Engineer: The target is a DUF1934 family protein from Terrilactibacillus: MRPIDKLAVNVLLISKAIDETEKVTKTTPKTDNGYFYMKNDALYVKFDEIDEHGTVHTLIKVSNGKALIQRKGHVSMNQPLVKNEEMAGSYSGPYGEMNTSAKTHKIKALWDSHLKQGWIQLNYELHVQGQYVGHFDLTYQISPY

The starting design is a 63-residue minibinder: MKKIKEMIKDFVVFLYRDYGLSEKMLLKAAQRIFFSEGFDEEEKKELKEYVKEVIEELKKEDK

Predicted structure:
């Protein structure tokens, strides 16, 4: 079986806070440098985010009830996710590193090879510096062009 | 106070951009994490105003 070549994609992040009386939805703008590929039964999505401070390169990896959110650039982030577990991670901004953790309830992904589209869903409770911040449902929508 | 404001700014930027928290949610989270360090009421008021200033700056960047 041949490795799948990476596919240029648009990535849209929909972030929902699901345990607050005030519902908030954040939609991340479409990026020009999105790629999707599969390798060894893992799904990979990469994209760039450009702001006034520079570029942040993001990788989302999903495999067998596990995921990784990795960001590198003018900020950095490393957050492993394991279904039904709490995993330690980190986030670094200009002024330093913060300790994070994710208590994960759901990791799902679907890819339609005929339509060349799909999604990744990550549902977790986030802690920052040891304190609960919120319960989030993140959906990465993946589409061609 | 300068150092705590720097940490608050990183925190607010992180949650606003990556999770889309509202001003109310950001204030609640920042209070939980940073305001328990024994600040008096005037200092807490100053830090609350700073959180709001950072959020307004971020909103201007979003258009």
């Amino acid at each position: 079986m041949r490795p799948i070549d990476k596919l240029a994609v648009n990535v849209l992040l929909i972030s929902k806070a699901i345990d607050e009386t005030e519902k908030v939805t954040k939609t991340t703008p479409k990026t020009d440098n999105g790629y999707f590929y599969m390798k060894n039964d893992a799904l990979y999505v990469k994209f760039d985010e450009i702001d006034e401070h520079g570029t942040v390169h993001t990788l989302i990896k999903v495999s067998n009830g596990k995921a990784l959110i990795q960001r590198k650039g003018h900020v950095s982030m490393n957050q492993p996710l394991v279904k039904n577990e709490e995993m330690a991670g980190s986030y670094s901004g200009p002024y330093g590193e913060m300790n994070t953790s994710a208590k994960t309830h759901k990791i799902k992904a679907l890819w339609d090879s005929h339509l060349k589209q799909g999604w990744i869903q990550l549902n977790y409770e986030l802690h920052v510096q040891g304190q609960y911040v919120g319960h989030f449902d993140l959906t990465y929508q993946i589409s061609p062009y | 106070m300068k150092k705590i404001k720097e940490m608050i700014k990183d925190f607010v930027v992180f949650l606003y951009r990556d999770y889309g928290l509202s001003e109310k949610m950001l204030l609640k989270a920042a209070q939980r994490i940073f305001f328990s360090e024994g600040f008096d009421e005037e200092e807490k008021k100053e830090l609350k105003e700073y959180v709001k200033e950072v959020i307004e700056e971020l909103k201007k960047e979003d258009k």

How does it sit?

Analyst: It lies mainly against the target's strands. On binder helix 1, F11, F14, L15 and Y19 meet a largely hydrophobic surface that includes target M77, M98, V133 and F136, while binder R17 and D18 form salt bridges. Helix 2 reaches target A17, V24 and V128, and helix 3 touches target E52. All structures and outcomes here are computed predictions, with no experimental measurement behind them.

Engineer: Binder K28, on helix 2, only grazes target E20. What does K28R do?

Analyst: Computed binding stays about level. The arginine forms a salt bridge with target D19 and a hydrogen bond to target T21, and binder R32 pairs with target E20. These additions bring no clear benefit, so the start remains the working design, the one that receives the next mutation.

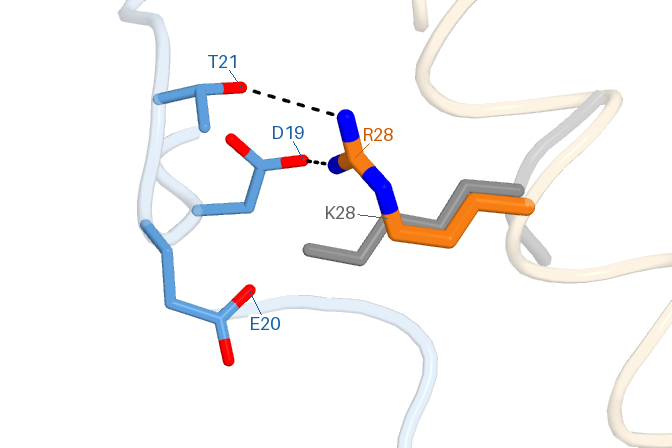
K28R beside target D19, E20 and T21, with the old side chain gray, the new one orange and target residues blue. Here and below, any dashes link polar atoms that lie close in one sampled model; only those that persist from model to model count as bonds in the text.

Engineer: On helix 1, binder D18 has a salt bridge with target R71. What about D18F?

Analyst: That mutation is predicted to boost binding, and it enters the working design. The ring still lies against target R71 and also reaches target L13, M77 and L138. Covering these nonpolar side chains probably outweighs the lost charge pair, so a salt bridge can occupy a site better suited to a hydrophobic group.

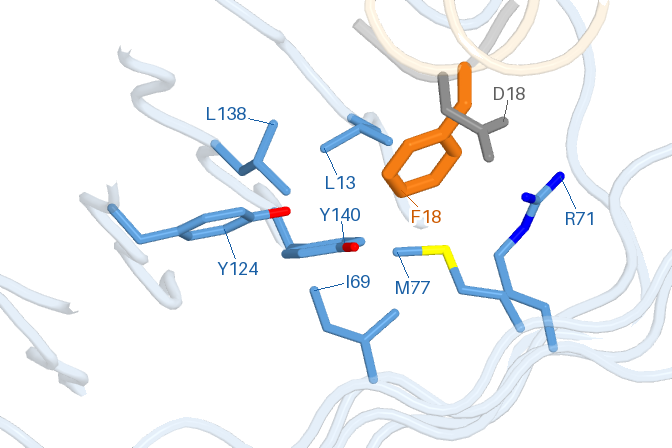
D18F among target L13, R71, M77 and L138.

Engineer: Binder D10 rests on target G93 and Y95 and hydrogen-bonds to the backbone of target Y95 and G96. Binder R17 skims target K26, D51 and H53, and binder E61 contacts target E52 and H53. How does D10Y+R17Q+E61R fare?

Analyst: It is predicted to bind worse and is dropped. The tyrosine spreads over target Y91 and M98, with backbone hydrogen bonds now to target S92 and G93, and the arginine pairs with target E52. However, binder F14 leaves target M77. That shift or the loss of the original hydrogen bonds may be responsible, but no single mutation can be blamed.

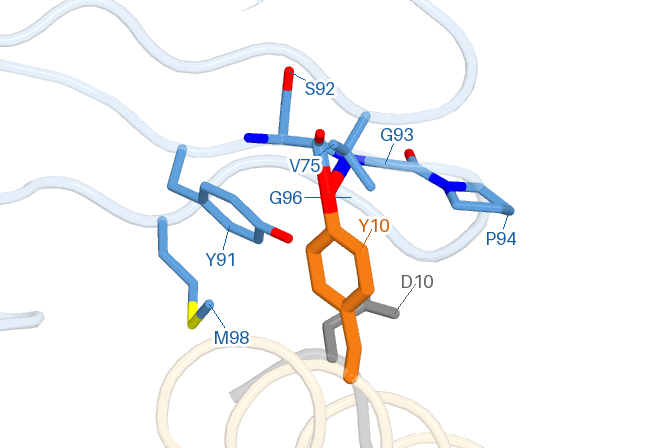
D10Y near target Y91, S92, G93 and M98.

Engineer: And F11I+A29Q+E61L? Binder F11 sits against target M98, V128 and V133, binder A29 just reaches target V133, and binder E61 hydrogen-bonds to target H53.

Analyst: Computed binding goes down, so the working design stands. The isoleucine gives up target V133, which the glutamine now contacts, and the leucine cannot make the hydrogen bond. Binder I33 also loses target V128 and Q129, suggesting a looser fit around that patch.

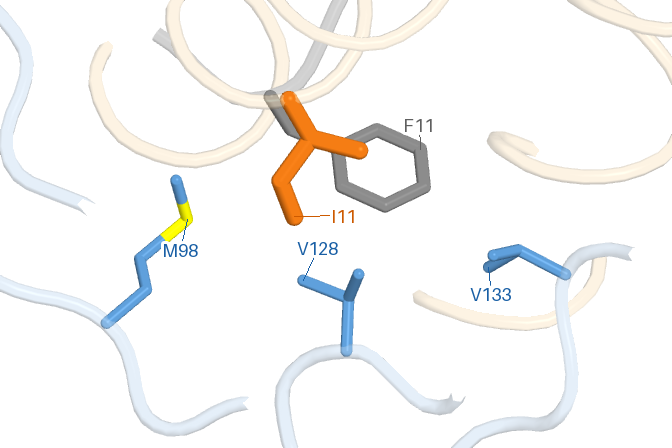
F11I with target M98, V128 and V133.

Engineer: Binder K24, on helix 2, brushes target T21 and E22. Does K24Q matter?

Analyst: Predicted binding is essentially unchanged, and K24 stays. The glutamine makes only glancing contact with target E22, as one might expect at the edge of an interface.

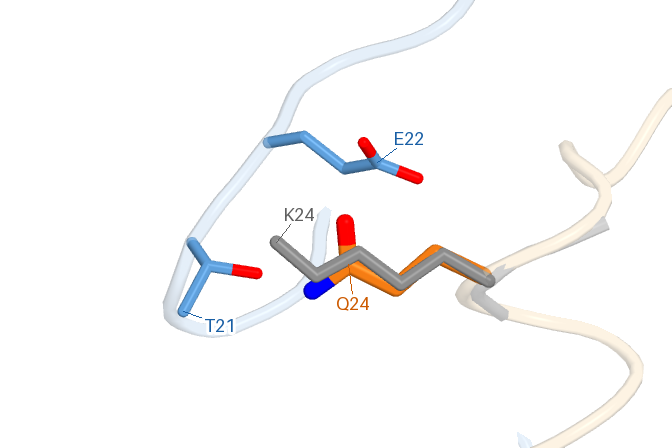
K24Q next to target T21 and E22.

Engineer: What about F11W alone, where the binder's phenylalanine covers target M98, V128 and V133?

Analyst: This design is expected to be a weaker binder and is set aside. Tryptophan keeps only target M98, and binder I33 again loses target V128 and Q129. The larger ring probably fits poorly where the two binder helices meet the target.

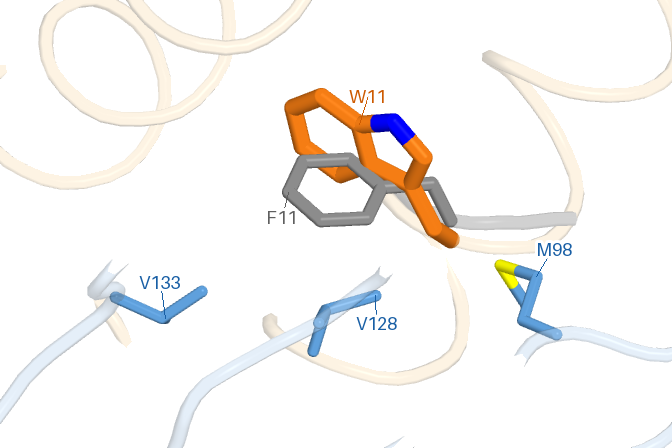
F11W against target M98, V128 and V133.

Engineer: Consider D10M+F14T+I33T. Binder D10 holds the backbone of target Y95 and G96, binder F14 lies on target M77 and Y91, and binder I33 meets target V128, Q129 and Q131.

Analyst: Together they are predicted to diminish binding sharply, and none is kept. Methionine loses the backbone hydrogen bonds, binder T14 retains only target Y91, and binder T33 only target Q129. Small polar threonines likely leave hydrophobic surface uncovered, though the three effects cannot be separated.

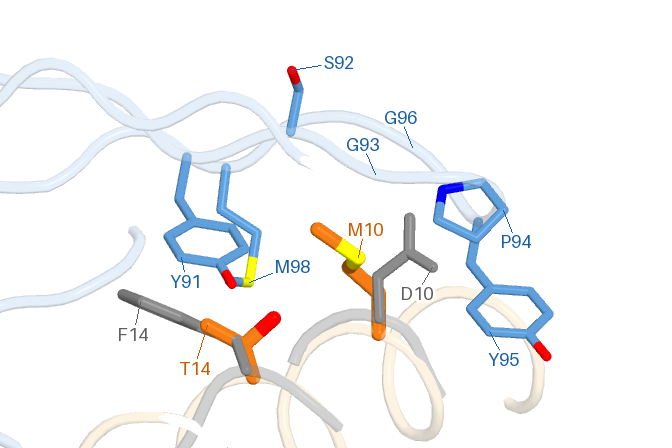
D10M and F14T near target Y91, G93, Y95 and M98.

Engineer: Binder F18 contacts target L13, R71, M77 and L138, while binder R17 and K24 lightly touch the target near H53 and E22, respectively. What happens with R17V+F18L+K24M?

Analyst: The design is predicted to bind worse and goes no further. Leucine trades target L13 and L138 for target V56 and V75, and binder Y19 also loses target L138. Valine reaches target H53 and H74, while methionine finds no lasting partner. Poorer coverage around target L138 is a plausible cause.

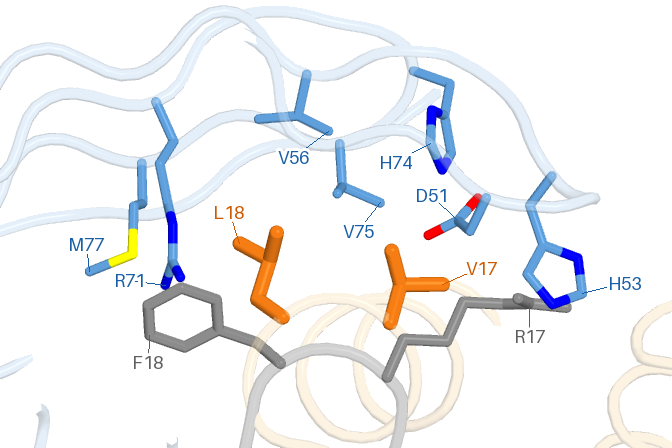
F18L and R17V with target H53, V56, R71, H74 and M77.

Engineer: Binder Y19 hydrogen-bonds to target Y124 and nestles against target L126, F136 and L138. Binder K28 pairs with target E20, and binder R32 bonds to the backbone of target Y132. What of Y19F+K28P+R32A?

Analyst: Computed binding goes down steeply, and the set is discarded. Phenylalanine preserves the ring contacts, but all three of those polar interactions disappear. Proline may also distort helix 2, since it cannot donate a backbone hydrogen bond, so the missing hydroxyl is only one suspect.

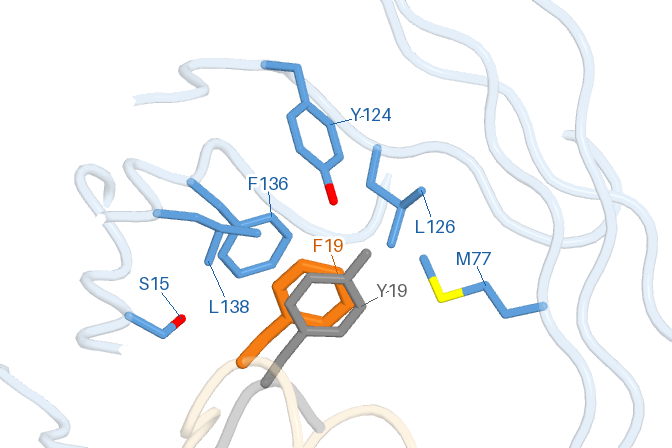
Y19F among target S15, Y124, L126, F136 and L138.

Engineer: Suppose that same binder tyrosine, bonded to target Y124, changes on its own through Y19K.

Analyst: The result is expected to be a much weaker binder, so Y19 stays. Lysine still hydrogen-bonds to target Y124 but packs only against target F136, and neighboring binder F18 loses target L13 and M77. A hydrogen bond apparently cannot replace the ring, and a charge is probably costly in such nonpolar surroundings.

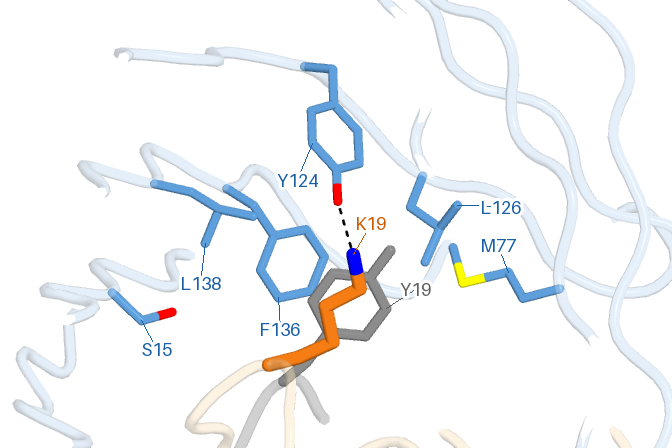
Y19K among target S15, M77, Y124 and F136.

Engineer: How about E6K+F11L+I33V? Binder E6 leans on target Y95, binder F11 on target M98, V128 and V133, and binder I33 on target V128, Q129 and Q131.

Analyst: It is predicted to bind better and becomes the working design, with D18F retained. Lysine stays on target Y95, leucine on target M98 and V128, and valine on target V128 and Q129. The new contacts arise elsewhere: binder M7 reaches target Y95 and M98, and binder F14 reaches target L126. Slightly smaller side chains may let their neighbors settle in, but the credit belongs to the combination.

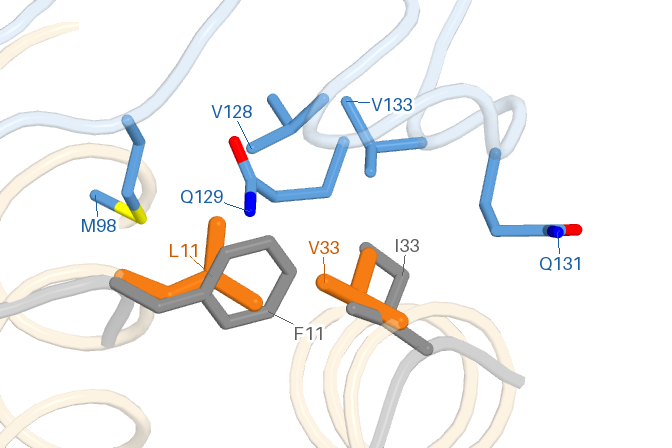
I33V and F11L with target M98, V128, Q129, Q131 and V133.

Engineer: Binder F34, on helix 2, rests on target M98. What does F34Y change?

Analyst: Computed binding hardly moves, and F34 is retained. Tyrosine only skims target M98 and Q129, and binder M7 loses target M98. Those particular contacts seem dispensable.

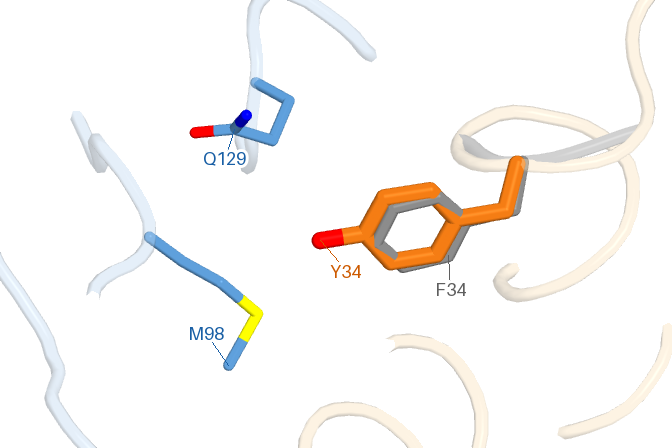
F34Y beside target M98 and Q129.

Engineer: Binder K28 now has salt bridges with target D19 and E20. How does K28R do in this setting?

Analyst: It is predicted to bind about as well and is not adopted. Arginine keeps the bridge to target D19, binder R17 gains one to target D51, and binder F18 loses target L13. Either positive side chain appears to suit this acidic stretch.

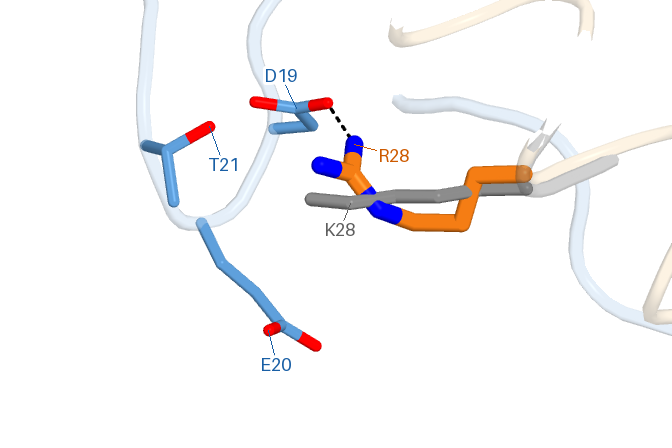
K28R near target D19, E20 and T21.

Engineer: D10E lengthens the binder side chain that bonds to the backbone of target Y95 and G96. What follows?

Analyst: Expected binding is much the same, so D10 remains. Glutamate keeps those bonds and adds contact with target Y91 and M98, while binder M7 loses target Y95 and binder F34 loses target M98. The carboxylate can probably do its job at either length.

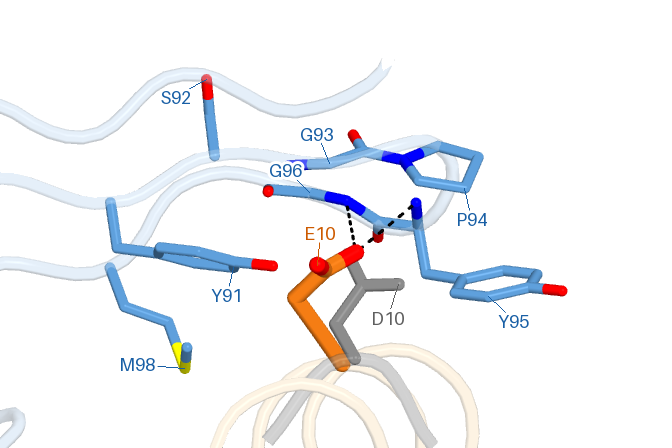
D10E with target Y91, G93, Y95, G96 and M98.

Engineer: And K9R+D10E+V51A? Binder K9 grazes target Y95, binder D10 holds the target backbone there, and binder V51, on helix 3, has no consistent target contact.

Analyst: There is no clear change in predicted binding, and the working design holds. Arginine settles on target Y95, glutamate adds a backbone hydrogen bond to target G93, and alanine stays out of contact. Binder K6 and M7 both lose target Y95, so the gains may simply replace existing contacts.

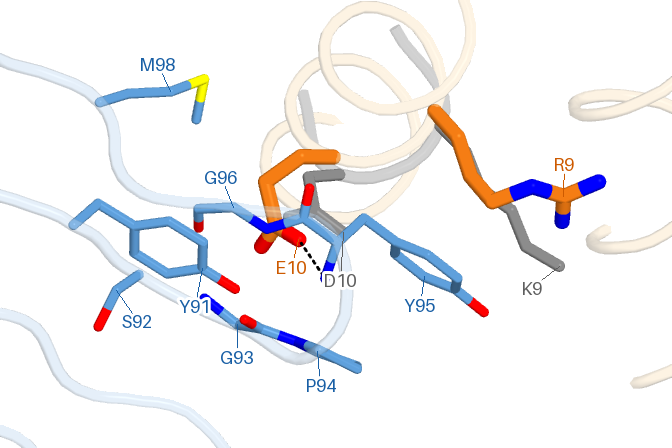
D10E and K9R near target G93, Y95 and G96.

Engineer: What if binder K9 and D10, both by target Y95, change along with binder F34 on target M98, giving K9R+D10E+F34Y?

Analyst: This is expected to be a comparable binder and is not carried forward. Arginine again takes over target Y95 from binder K6 and M7, glutamate keeps the backbone bonds, and tyrosine lies against target Q129. The contacts seem to be rearranged without net gain.

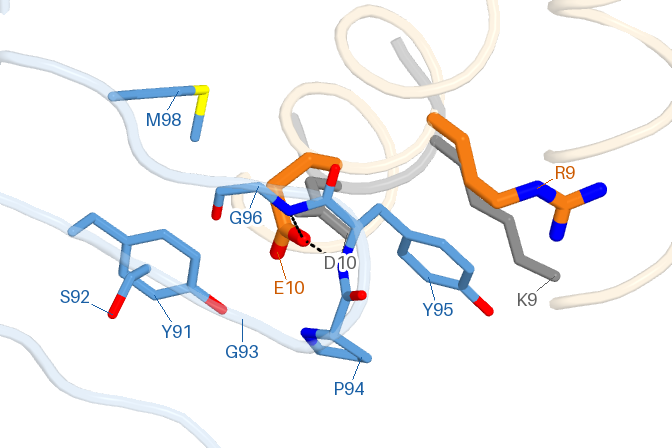
D10E and K9R beside target Y91, Y95 and M98.

Engineer: Binder L11 touches target M98 and V128, binder F18 spans target L13, R71, M77 and L138, and binder E61 sits near the like charge of target E52. What does L11Q+F18V+E61Y do?

Analyst: It is predicted to diminish binding and is left out. Tyrosine removes the like-charge pairing and bonds to the backbone of target D51. But glutamine loses target V128, and valine falls short of target L13 and L138. The reduced hydrophobic contact likely dominates.

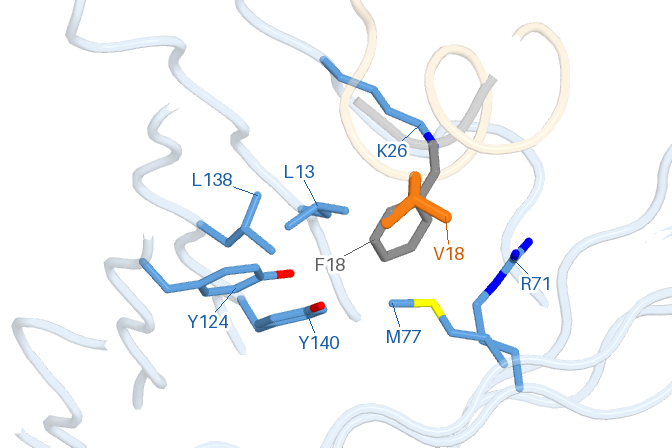
F18V among target L13, R71, M77 and L138.

Engineer: Take F14L+F18I+A29Y. Binder F14 covers target M77, Y91 and L126, binder F18 occupies its site by target L13 and L138, and binder A29 meets target V133.

Analyst: That design is predicted to bind far worse and is not kept. Leucine holds only target Y91, and isoleucine makes just faint contacts. Tyrosine reaches target Y132 and V133, while binder R32 loses target Y132. Removing both rings from helix 1 probably hollows out the interface, though the bulky tyrosine could contribute.

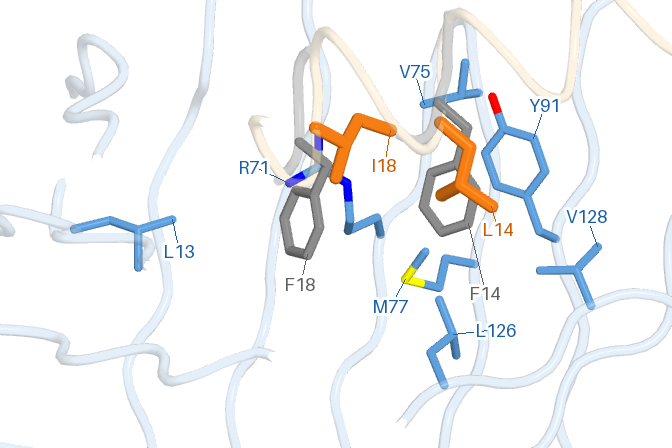
F18I and F14L with target L13, R71, M77, Y91 and L126.

Engineer: What about K9R alone, where the binder's lysine brushes target Y95?

Analyst: Computed binding holds steady, and K9 stays. Arginine touches target Y95 just as lightly and carries the same charge, which likely explains the lack of effect.

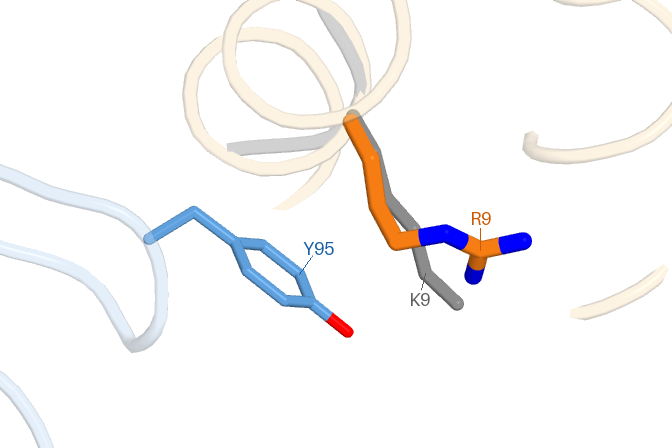
K9R next to target Y95.

Engineer: Which design comes out best overall?

Analyst: The one carrying E6K+F11L+D18F+I33V, which has a confidently modelled interface and is predicted to bind far better than the start: MKKIKKMIKDLVVFLYRFYGLSEKMLLKAAQRVFFSEGFDEEEKKELKEYVKEVIEELKKEDK

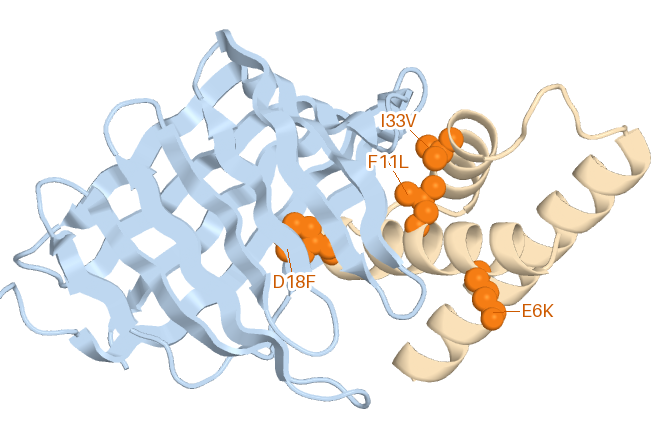
The whole final complex, with the target pale blue, the binder pale orange and the side chains from E6K+F11L+D18F+I33V as orange spheres.

Engineer: So what does this target want from a binder?

Analyst: The predictions favor an aromatic cluster on helix 1. Binder F18 covers target L13, M77 and L138, and binder Y19 packs against target L126 and F136 while hydrogen-bonding to target Y124. Single mutations support both choices. Binder F14, on target M77 and Y91, also looks valuable, although that evidence comes from combinations.

Near target V128, they favor moderately sized hydrophobic residues, binder L11 and V33, whose benefit appears together with binder K6. At binder position 10, either aspartate or glutamate serves the backbone of target Y95 and G96. Conservative changes at binder positions 9, 24, 28 and 34 make little difference, even when they add contacts.

The predictions argue against aspartate at binder position 18, lysine at 19 and tryptophan at 11. Less directly, they disfavor shrinking the rings at 14 and 18, placing polar residues at 11 and 33, and putting proline into helix 2.